# Computational notebook: nanobody variants against a winged helix-turn-helix regulator

The target was a winged helix-turn-helix transcriptional regulator from a Christensenellaceae bacterium.

Target sequence: MTLYPAYEKSMQTCIRVNPEEQTVNIGKNTIDLTQQECLLLLTLAKKPCATVSREELLFIAWDCCYPIKTRTVDVHIARLRKKIGRRLIKTERGKGYSLQAIKLN

Starting nanobody, with each chain numbered sequentially: QVQLQESGGGLVQAGGSLRLSCAASGITSDDPYLAWYRQTPGKQRERIAIIIIEGFITYVDSVKGRFTISRDDAKNTMYLQMNSLIPEDTAVYYCNLVQFPGSAFTKFWGRGTQVTVSS

In silico complex, binder last:
Amino acid sequence: MTLYPAYEKSMQTCIRVNPEEQTVNIGKNTIDLTQQECLLLLTLAKKPCATVSREELLFIAWDCCYPIKTRTVDVHIARLRKKIGRRLIKTERGKGYSLQAIKLN
Amino acid sequence: QVQLQESGGGLVQAGGSLRLSCAASGITSDDPYLAWYRQTPGKQRERIAIIIIEGFITYVDSVKGRFTISRDDAKNTMYLQMNSLIPEDTAVYYCNLVQFPGSAFTKFWGRGTQVTVSS
């Protein structure tokens, strides 16, 4: 899956998610992800810029429709944010998270 | 209301193959999650494959390379191709659909189909 940061006008930085390899490419850099980080990123990338709830993220990444603790999502989002860049994942206060990216056809 | 019906289960020798089908009706979301689960007696239901987005599918490690999930949108049918079956694959297999109409999950399950793998 290929995306571009929503905050870049030139669309020069390519974001490529590689689920089989559990990696993401940010430009020329290849970044290793845990399985949970990869699933979180894929779920956010399903509808770029749209808010994804913590419940949906927990369901996809942990196979849990009714979480014991949604804080687990927050911890893993923080780890993912450090790996791929703080500007790519926005906290939607009281609602969840969104990926600040553009998907081209 | 969403209704799911699994078919294609049965008894198969180790090393054999089966193809499970899940026919769906009554879907109201344009973007539901589709998954296969399995359950052995005394254990919790385990998600083994899920379609997250078109072209992106995840599998648990125990079935990777042996099982393939797919979808026929024209028929509203999901499939699970199971190859190289082993006795540990013996379980009831469930089709699962999850919609997010409004603020909460709405989970739908099929009745399950038994798969038995003999050694």
């Amino acid at each position: 899956m290929t995306l571009y940061p929503a905050y870049e006008k030139s669309m020069q930085t390519c974001i490529r998610v590689n689920p089989e390899e559990q990696t993401v490419n940010i430009g020329k850099n290849t970044i290793d992800l845990t399985q949970q980080e990869c699933l979180l990123l894929l779920t956010l990338a399903k509808k770029p810029c749209a808010t994804v709830s913590r419940e949906e993220l927990l369901f996809i990444a942990w196979d849990c429709c009714y979480p014991i603790k949604t804080r687990t999502v927050d911890v893993h989002i923080a780890r993912l944010r450090k790996k791929i860049g703080r500007r790519l994942i926005k906290t939607e206060r009281g609602k969840g998270y969104s990926l600040q990216a553009i998907k081209l056809n | 209301q969403v209704q799911l019906q699994e078919s294609g289960g049965g008894l198969v020798q180790a090393g054999g193959s089966l193809r499970l089908s899940c026919a769906a009706s009554g879907i109201t979301s344009d973007d539901p999650y589709l998954a296969w689960y399995r359950q052995t007696p005394g254990k919790q239901r385990e998600r083994i494959a899920i379609i997250i987005i078109e072209g992106f599918i995840t599998y648990v490690d125990s079935v990777k390379g042996r099982f393939t999930i797919s979808r026929d949108d024209a028929k509203n049918t999901m499939y699970l191709q199971m190859n190289s079956l082993i006795p540990e694959d013996t379980a009831v297999y469930y089709c699962n659909l999850v919609q997010f109409p409004g603020s909460a999950f709405t989970k739908f399950w099929g009745r399950g189909t038994q798969v038995t793998v003999s050694s």

The structures and binding effects below are plausible estimates from a structure prediction model; none was measured in an experiment.

## Tyr33→Leu, Ile53→Ser, Phe56→Tyr

The first variant changed one CDR1 residue and two CDR2 residues. In the starting design, Tyr33 lay against target Lys46, Glu56, Phe59 and Ile60 and hydrogen-bonded to Glu56. Ile53 touched Met1 and Lys46, while Phe56 sat among Met1, Pro19 and Leu42.

The set was predicted to be tolerated, with binding about equal to the reference. The starting design remained the reference.

Leu33 kept only Lys46 and Ile60, and Ser53 had little contact left. Tyr56 gained a hydrogen bond to target Gln22 and reached Cys38 and Leu39. The binder also shifted in the model, so gains at Tyr56 may have offset losses elsewhere.

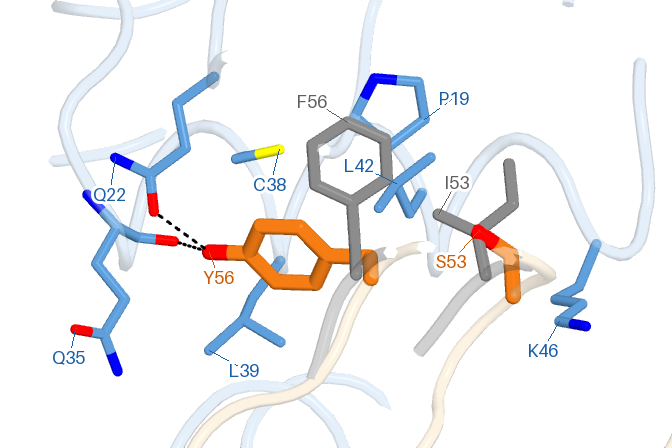
Phe56→Tyr and Ile53→Ser, old side chains gray, new ones orange and target residues blue, including Pro19, Gln22, Leu42 and Lys46, with the old binder laid onto the new pose. Dashes in these pictures mark polar contacts in a single prediction; the discussion ignores those that don't recur across predictions.

## Ser29→Phe, Thr58→His

Ser29, in CDR1, had no lasting contact with the target. Thr58, in CDR2, rested on target Leu39.

This pair was predicted to be advantageous, and both changes were carried into the new reference.

Phe29 still made no lasting target contact. His58 kept Leu39 and added both contact and a hydrogen bond with target Gln35. A larger, polar ring probably suited this spot, where a greasy leucine lies beside a polar glutamine, though the two changes were not separated.

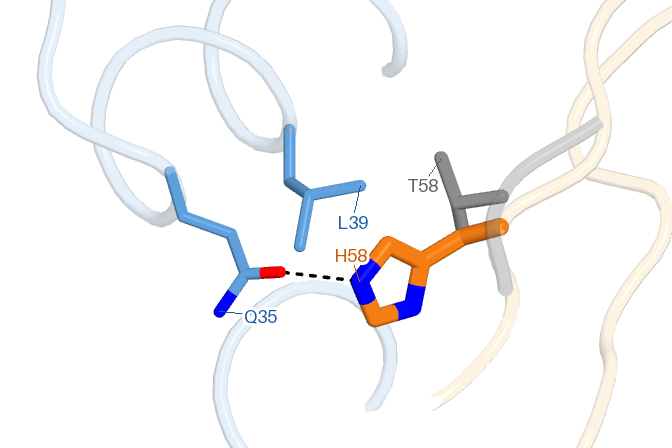
Thr58→His beside target residues Gln35 and Leu39.

## Phe56→Leu, Phe100→Leu, Lys107→Phe

Phe56 still touched target Met1, Pro19 and Leu42. In CDR3, Phe100 lay against Glu56 and Phe59, and Lys107 against Phe59.

Predicted binding was weaker with all three changes, and the reference stayed as it was.

Leu56 lost Pro19, and Leu100 made only slight contact with Lys46 and Glu56. Phe107 kept Phe59 and added Cys65, but His58 lost its hydrogen bond to Gln35. Replacing two aromatic rings with smaller side chains likely cost more contact than Phe107 returned.

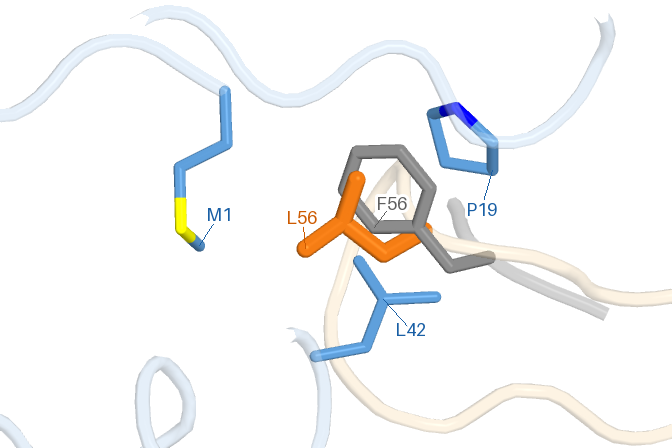
Phe56→Leu near target residues Met1, Pro19 and Leu42.

## Ile50→Leu, His58→Gly

Both changes fell in CDR2. Ile50 touched target Phe59; His58 contacted Gln35 and Leu39 and hydrogen-bonded to Gln35.

The double change was expected to hurt, so neither was kept.

Leu50 had only a faint contact with Ile60, and Gly58 reached nothing lasting. Glycine has no side chain with which to replace the histidine's contacts, a likely part of the loss.

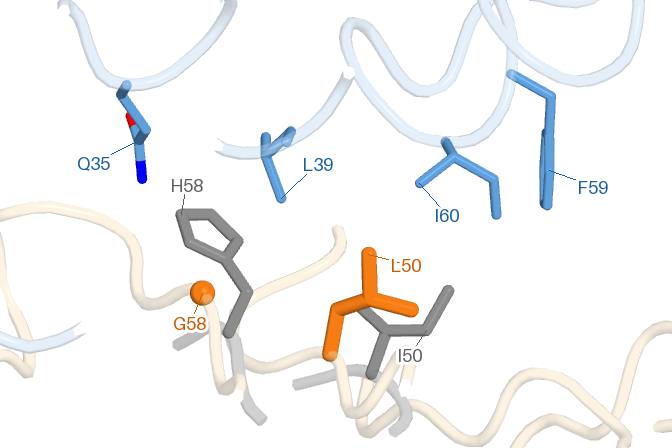
His58→Gly and Ile50→Leu with target residues Gln35, Leu39, Phe59 and Ile60.

## Tyr33→Arg, Phe105→Ile

Tyr33 touched target Lys46, Glu56 and Ile60 and hydrogen-bonded to Glu56. Phe105, in CDR3, lay against Cys65.

This variant was a much poorer predicted binder, and the reference was unchanged.

Arg33 formed a salt bridge with Glu56 but brought its positive charge close to Lys46. Ile105 kept Cys65 and gained Glu55. Repulsion from Lys46 may have undercut the new salt bridge, although the change at 105 could also have contributed.

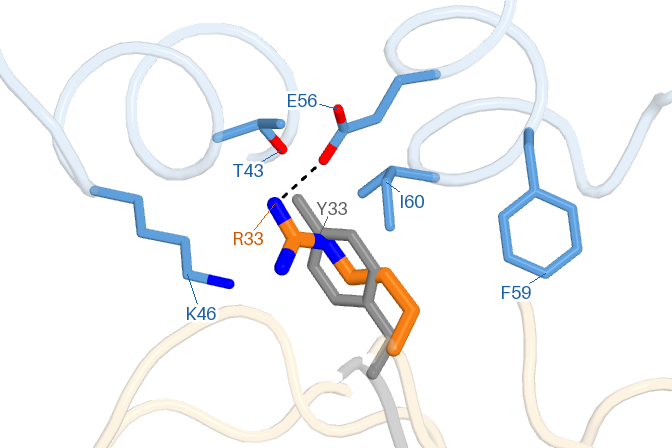
Tyr33→Arg among target residues Thr43, Lys46, Glu56, Phe59 and Ile60.

## Asp31→Glu, His58→Thr, Val98→Phe

Asp31, in CDR1, formed a salt bridge with target Lys46, and its backbone hydrogen-bonded to the same residue. His58 held Gln35 and Leu39, while Val98 in CDR3 touched Phe59.

The combination was predicted to bind more weakly and was set aside.

Glu31 retained only the backbone hydrogen bond. Thr58 kept Leu39 but lost Gln35. Phe98 added Ile60 to its Phe59 contact, yet Ile50 lost Phe59. The added bulk at 98 apparently did not make up for the lost polar contacts.

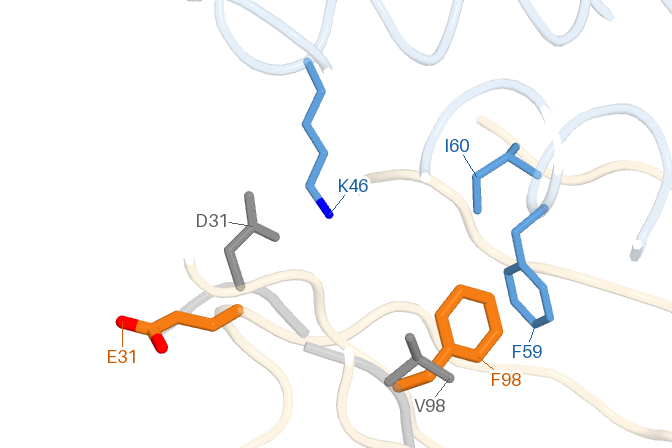
Asp31→Glu and Val98→Phe near target residues Lys46, Phe59 and Ile60.

## Asp31→Gly, Ile52→Val, Phe56→Tyr

Asp31 still held its salt bridge and backbone hydrogen bond to target Lys46. Ile52 touched Leu42 and Ile60, with its backbone also hydrogen-bonded to Lys46. Phe56 contacted Met1, Pro19 and Leu42.

Together, these changes were expected to help, and all three entered the reference.

Gly31 made no lasting contact, and Val52 kept only Ile60. Tyr56 exchanged Met1 for Glu20 while holding Pro19 and Leu42, and Ile53 gained Leu42. Tyrosine's aromatic ring and polar hydroxyl plausibly suited that mixed patch. The result also suggests that the Asp31 salt bridge was dispensable in this combination.

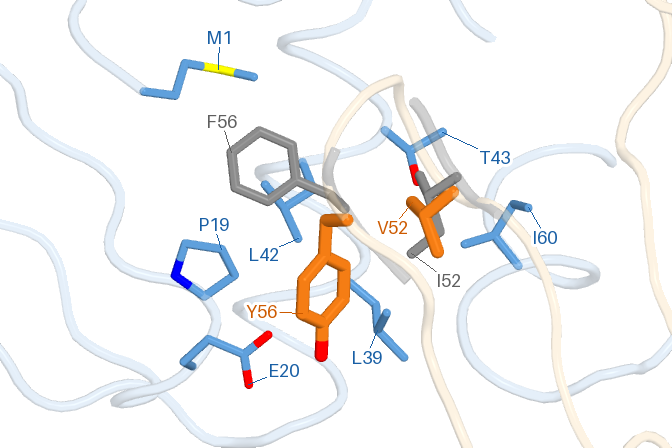
Ile52→Val and Phe56→Tyr with target residues including Met1, Pro19, Glu20, Leu42 and Ile60.

## Tyr33→Phe, Phe105→Val

In the updated reference, Tyr33 hydrogen-bonded to target Glu56 and lay against Glu56, Phe59 and Ile60. Phe105 touched Cys65.

The pair was predicted to be strongly damaging, so both original residues stayed.

Phe33 turned to Leu42, Thr43, Lys46 and Ile60, losing Glu56 and Phe59. Val105 left Cys65 for Glu56, and Ile53 lost Met1. Without its hydroxyl, Phe33 could not restore the hydrogen bond to Glu56, which may explain part of the drop.

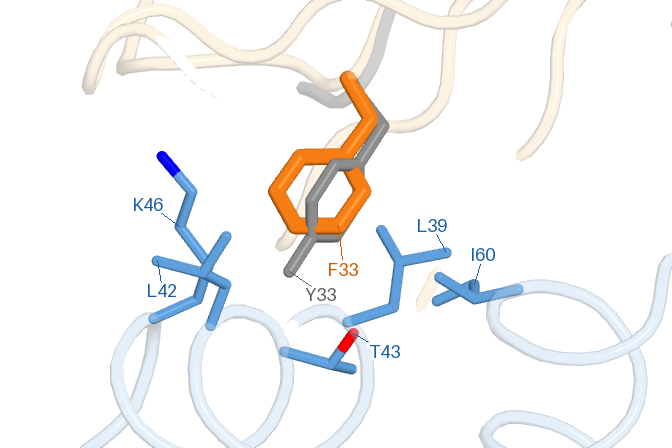
Tyr33→Phe near target residues Leu39, Leu42, Thr43, Lys46 and Ile60, with the old binder laid onto the new pose.

## Tyr33→His, Phe100→Ile

Tyr33 made the same contacts as before. Phe100 now lay against target Glu55, Glu56 and Phe59.

Predicted binding was weaker, and neither change was retained.

His33 reproduced every listed contact of Tyr33, including the hydrogen bond to Glu56. Ile100 kept Glu56 and Phe59 but lost Glu55. The smaller, non-aromatic side chain at 100 may have been the weak point, but the contacts do not settle it.

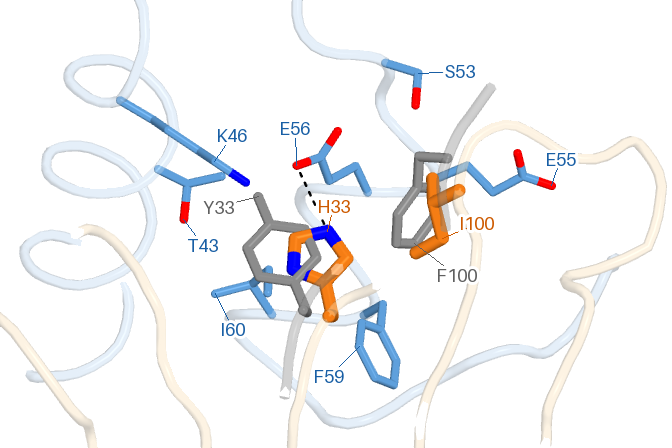
Tyr33→His and Phe100→Ile around target residues including Lys46, Glu55, Glu56, Phe59 and Ile60.

## His58→Leu, Phe100→Tyr

His58 now touched target Gln35 and Leu39 without a hydrogen bond. Phe100 lay against Glu55, Glu56 and Phe59.

This was predicted to bind much more weakly; the reference did not change.

Leu58 kept both contacts. Tyr100 gained hydrogen bonds to Lys46 and Glu56 but lost Glu55 and Phe59. The binder shifted, and Tyr33 gave up Glu56 and Phe59 for a hydrogen bond to Thr43. The added hydroxyl probably favored polar partners over the greasy contact with Phe59.

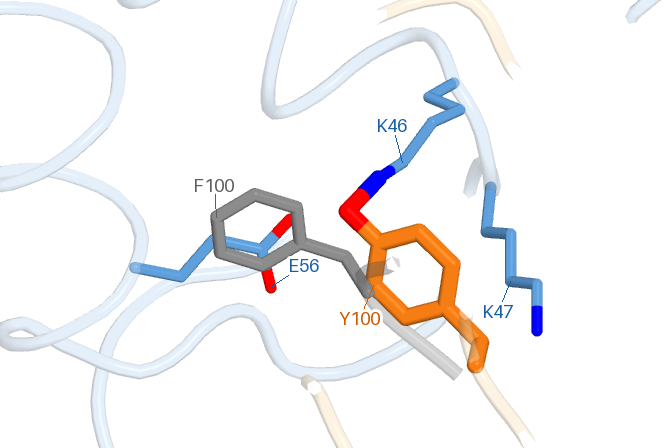
Phe100→Tyr near target residues Lys46, Lys47 and Glu56, with the old binder laid onto the new pose.

## Ile53→Tyr, His58→Trp, Phe100→Lys

Ile53 touched target Met1, Leu42 and Lys46. His58 contacted Gln35 and Leu39, and Phe100 contacted Glu55, Glu56 and Phe59.

The trio was predicted to be severely damaging, and none was kept.

Tyr53 held only Lys46, while Trp58 kept both of histidine's contacts. Lys100 formed a salt bridge with Glu56, and Lys107 formed one with Asp63. Those charge pairs likely could not repay the loss of the aromatic surface of Phe100.

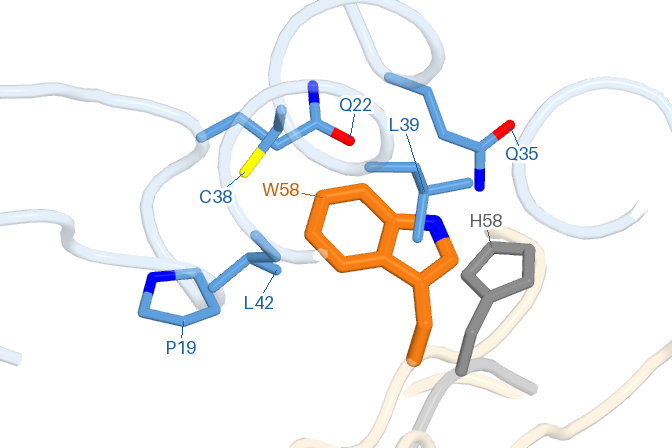
His58→Trp among target residues including Pro19, Gln22, Gln35, Leu39 and Leu42.

## Gly55→Glu, Pro101→Arg

Neither Gly55 in CDR2 nor Pro101 in CDR3 had a lasting target contact.

Predicted binding was stronger with both changes, which were carried forward.

Glu55 only grazed target Met1, and Arg101 still touched nothing lasting. Nearby, the backbone of Gly102 hydrogen-bonded to target Ser53, and Ser103 reached target Glu55. These loop contacts may have helped, but the direct contacts of the new residues do not explain the gain.

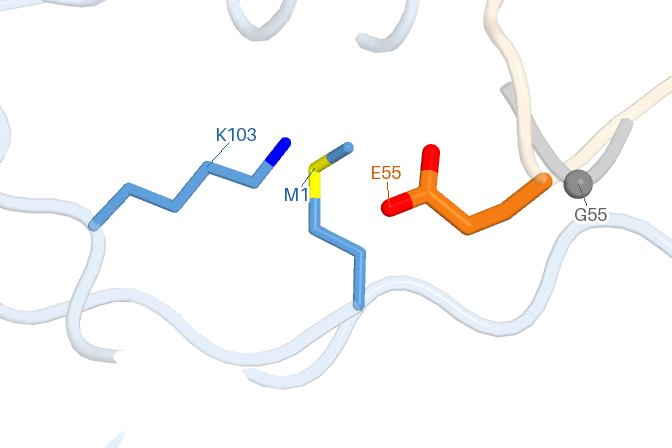
Gly55→Glu with target residues Met1 and Lys103.

## His58→Val, Lys107→Tyr

His58 touched target Gln35 and Leu39, and Lys107 lay against Phe59.

The double change was expected to hurt, leaving the reference as it was.

Val58 made only faint contact with its two former partners. Tyr107 kept Phe59 and added Cys65. Valine's smaller, nonpolar side chain was probably a poor replacement for histidine, and the extra contact at 107 did not compensate.

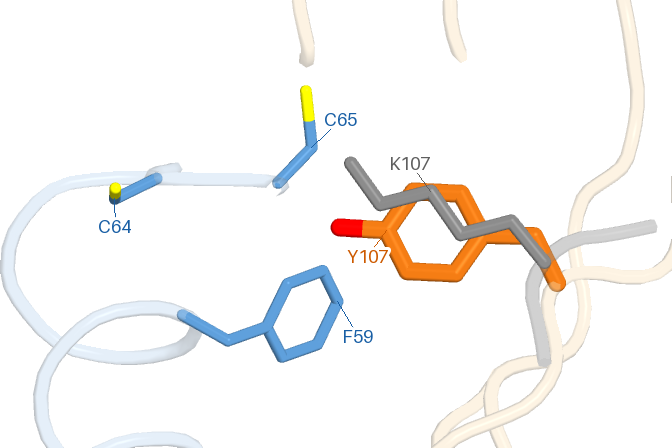
Lys107→Tyr near target residues Phe59, Cys64 and Cys65.

## Tyr56→Glu, Phe105→Val

Tyr56 contacted target Pro19, Glu20 and Leu42. Phe105 touched Cys65.

This proved a far poorer predicted binder, and both changes were dropped.

Glu56 kept only Leu42, and Val105 had a weak hold on Cys65. A negative charge near target Glu20 and greasy Leu42 was likely unfavorable, while the smaller residue at 105 may have added to the loss.

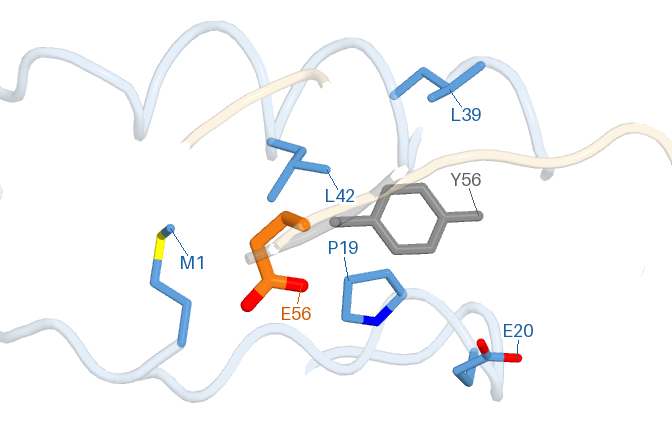
Tyr56→Glu with target residues Met1, Pro19, Glu20, Leu39 and Leu42.

## Tyr56→Ile, Phe105→Trp

The same two binder positions were changed again, from the same starting contacts.

Predicted binding was much weaker, so the reference held.

Ile56 preserved Pro19 and Leu42 but lost Glu20. Trp105 made only slight contact with Cys65, while Tyr33 gained Lys46. Isoleucine lacks tyrosine's ring and polar group, and a larger ring at 105 brought no better contact.

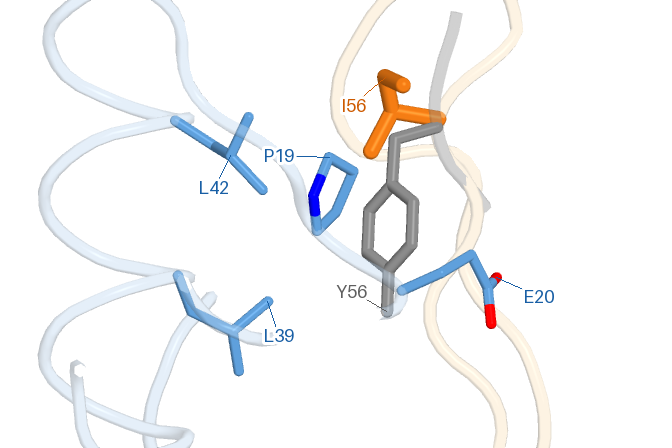
Tyr56→Ile near target residues Pro19, Glu20, Leu39 and Leu42.

## Tyr56→Ile, Phe100→Ile

Tyr56 again began against target Pro19, Glu20 and Leu42, and Phe100 against Glu55, Glu56 and Phe59.

The pair was predicted to be highly damaging, and neither change was adopted.

Ile56 gained Met1 but lost Glu20; Ile100 kept only Glu56. Phe105 gained Glu55 and Phe59, and Val52 gained Leu42. Losing two aromatic side chains probably outweighed these gains.

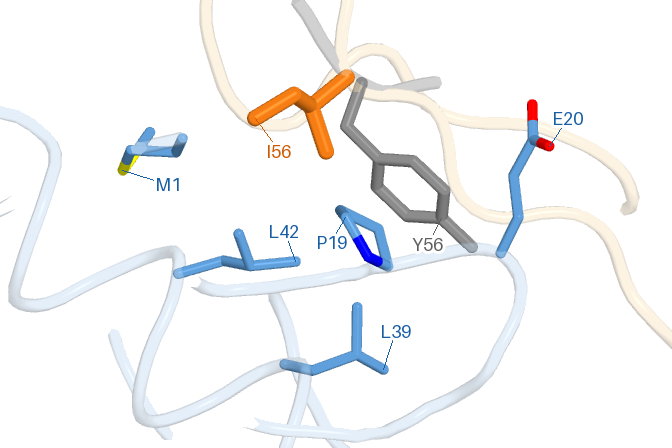
Tyr56→Ile among target residues Met1, Pro19, Glu20, Leu39 and Leu42.

## Final design

The best predicted binder was the reference carrying Ser29→Phe, Asp31→Gly, Ile52→Val, Gly55→Glu, Phe56→Tyr, Thr58→His and Pro101→Arg. It was predicted to bind far more tightly than the starting design, and its interface was modelled with confidence.

Final nanobody sequence: QVQLQESGGGLVQAGGSLRLSCAASGITFDGPYLAWYRQTPGKQRERIAIIVIEEYIHYVDSVKGRFTISRDDAKNTMYLQMNSLIPEDTAVYYCNLVQFRGSAFTKFWGRGTQVTVSS

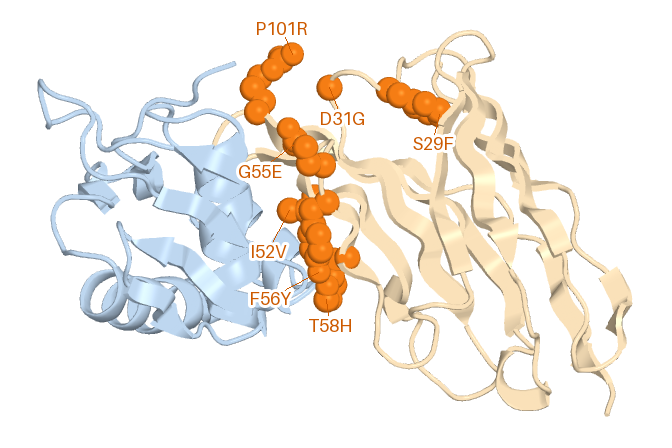
The whole final complex, with the target pale blue, the binder pale orange and the side chains that differ from the start shown as orange spheres.

## What this target wants from a binder

The predictions favor a binder that covers the greasy patch formed by target Leu39, Leu42, Phe59 and Ile60 while meeting the polar and charged residues around it. Tyr56 and His58 suited the Leu39 and Leu42 side, where ring-bearing side chains with some polarity did best. Phe100 suited Phe59 and the neighboring glutamates; leucine, isoleucine, tyrosine and lysine there all appeared in weaker predicted variants.

Tyr33 is worth keeping for its contacts with Glu56, Phe59 and Ile60, though leucine was tolerated in one early combination. Phe105 also merits caution: isoleucine, valine and tryptophan all came with large predicted losses, always alongside another change. Arg47 and Tyr37 engaged target Asp63 throughout the final model, but neither was tested.

The predictions advise against a positive charge at 33 near target Lys46, a negative charge at 56 near target Glu20, and small or purely greasy replacements at 58. A salt bridge to Lys46 from position 31 appears optional. Since every variant combined changes, these are leanings for each position, not isolated effects.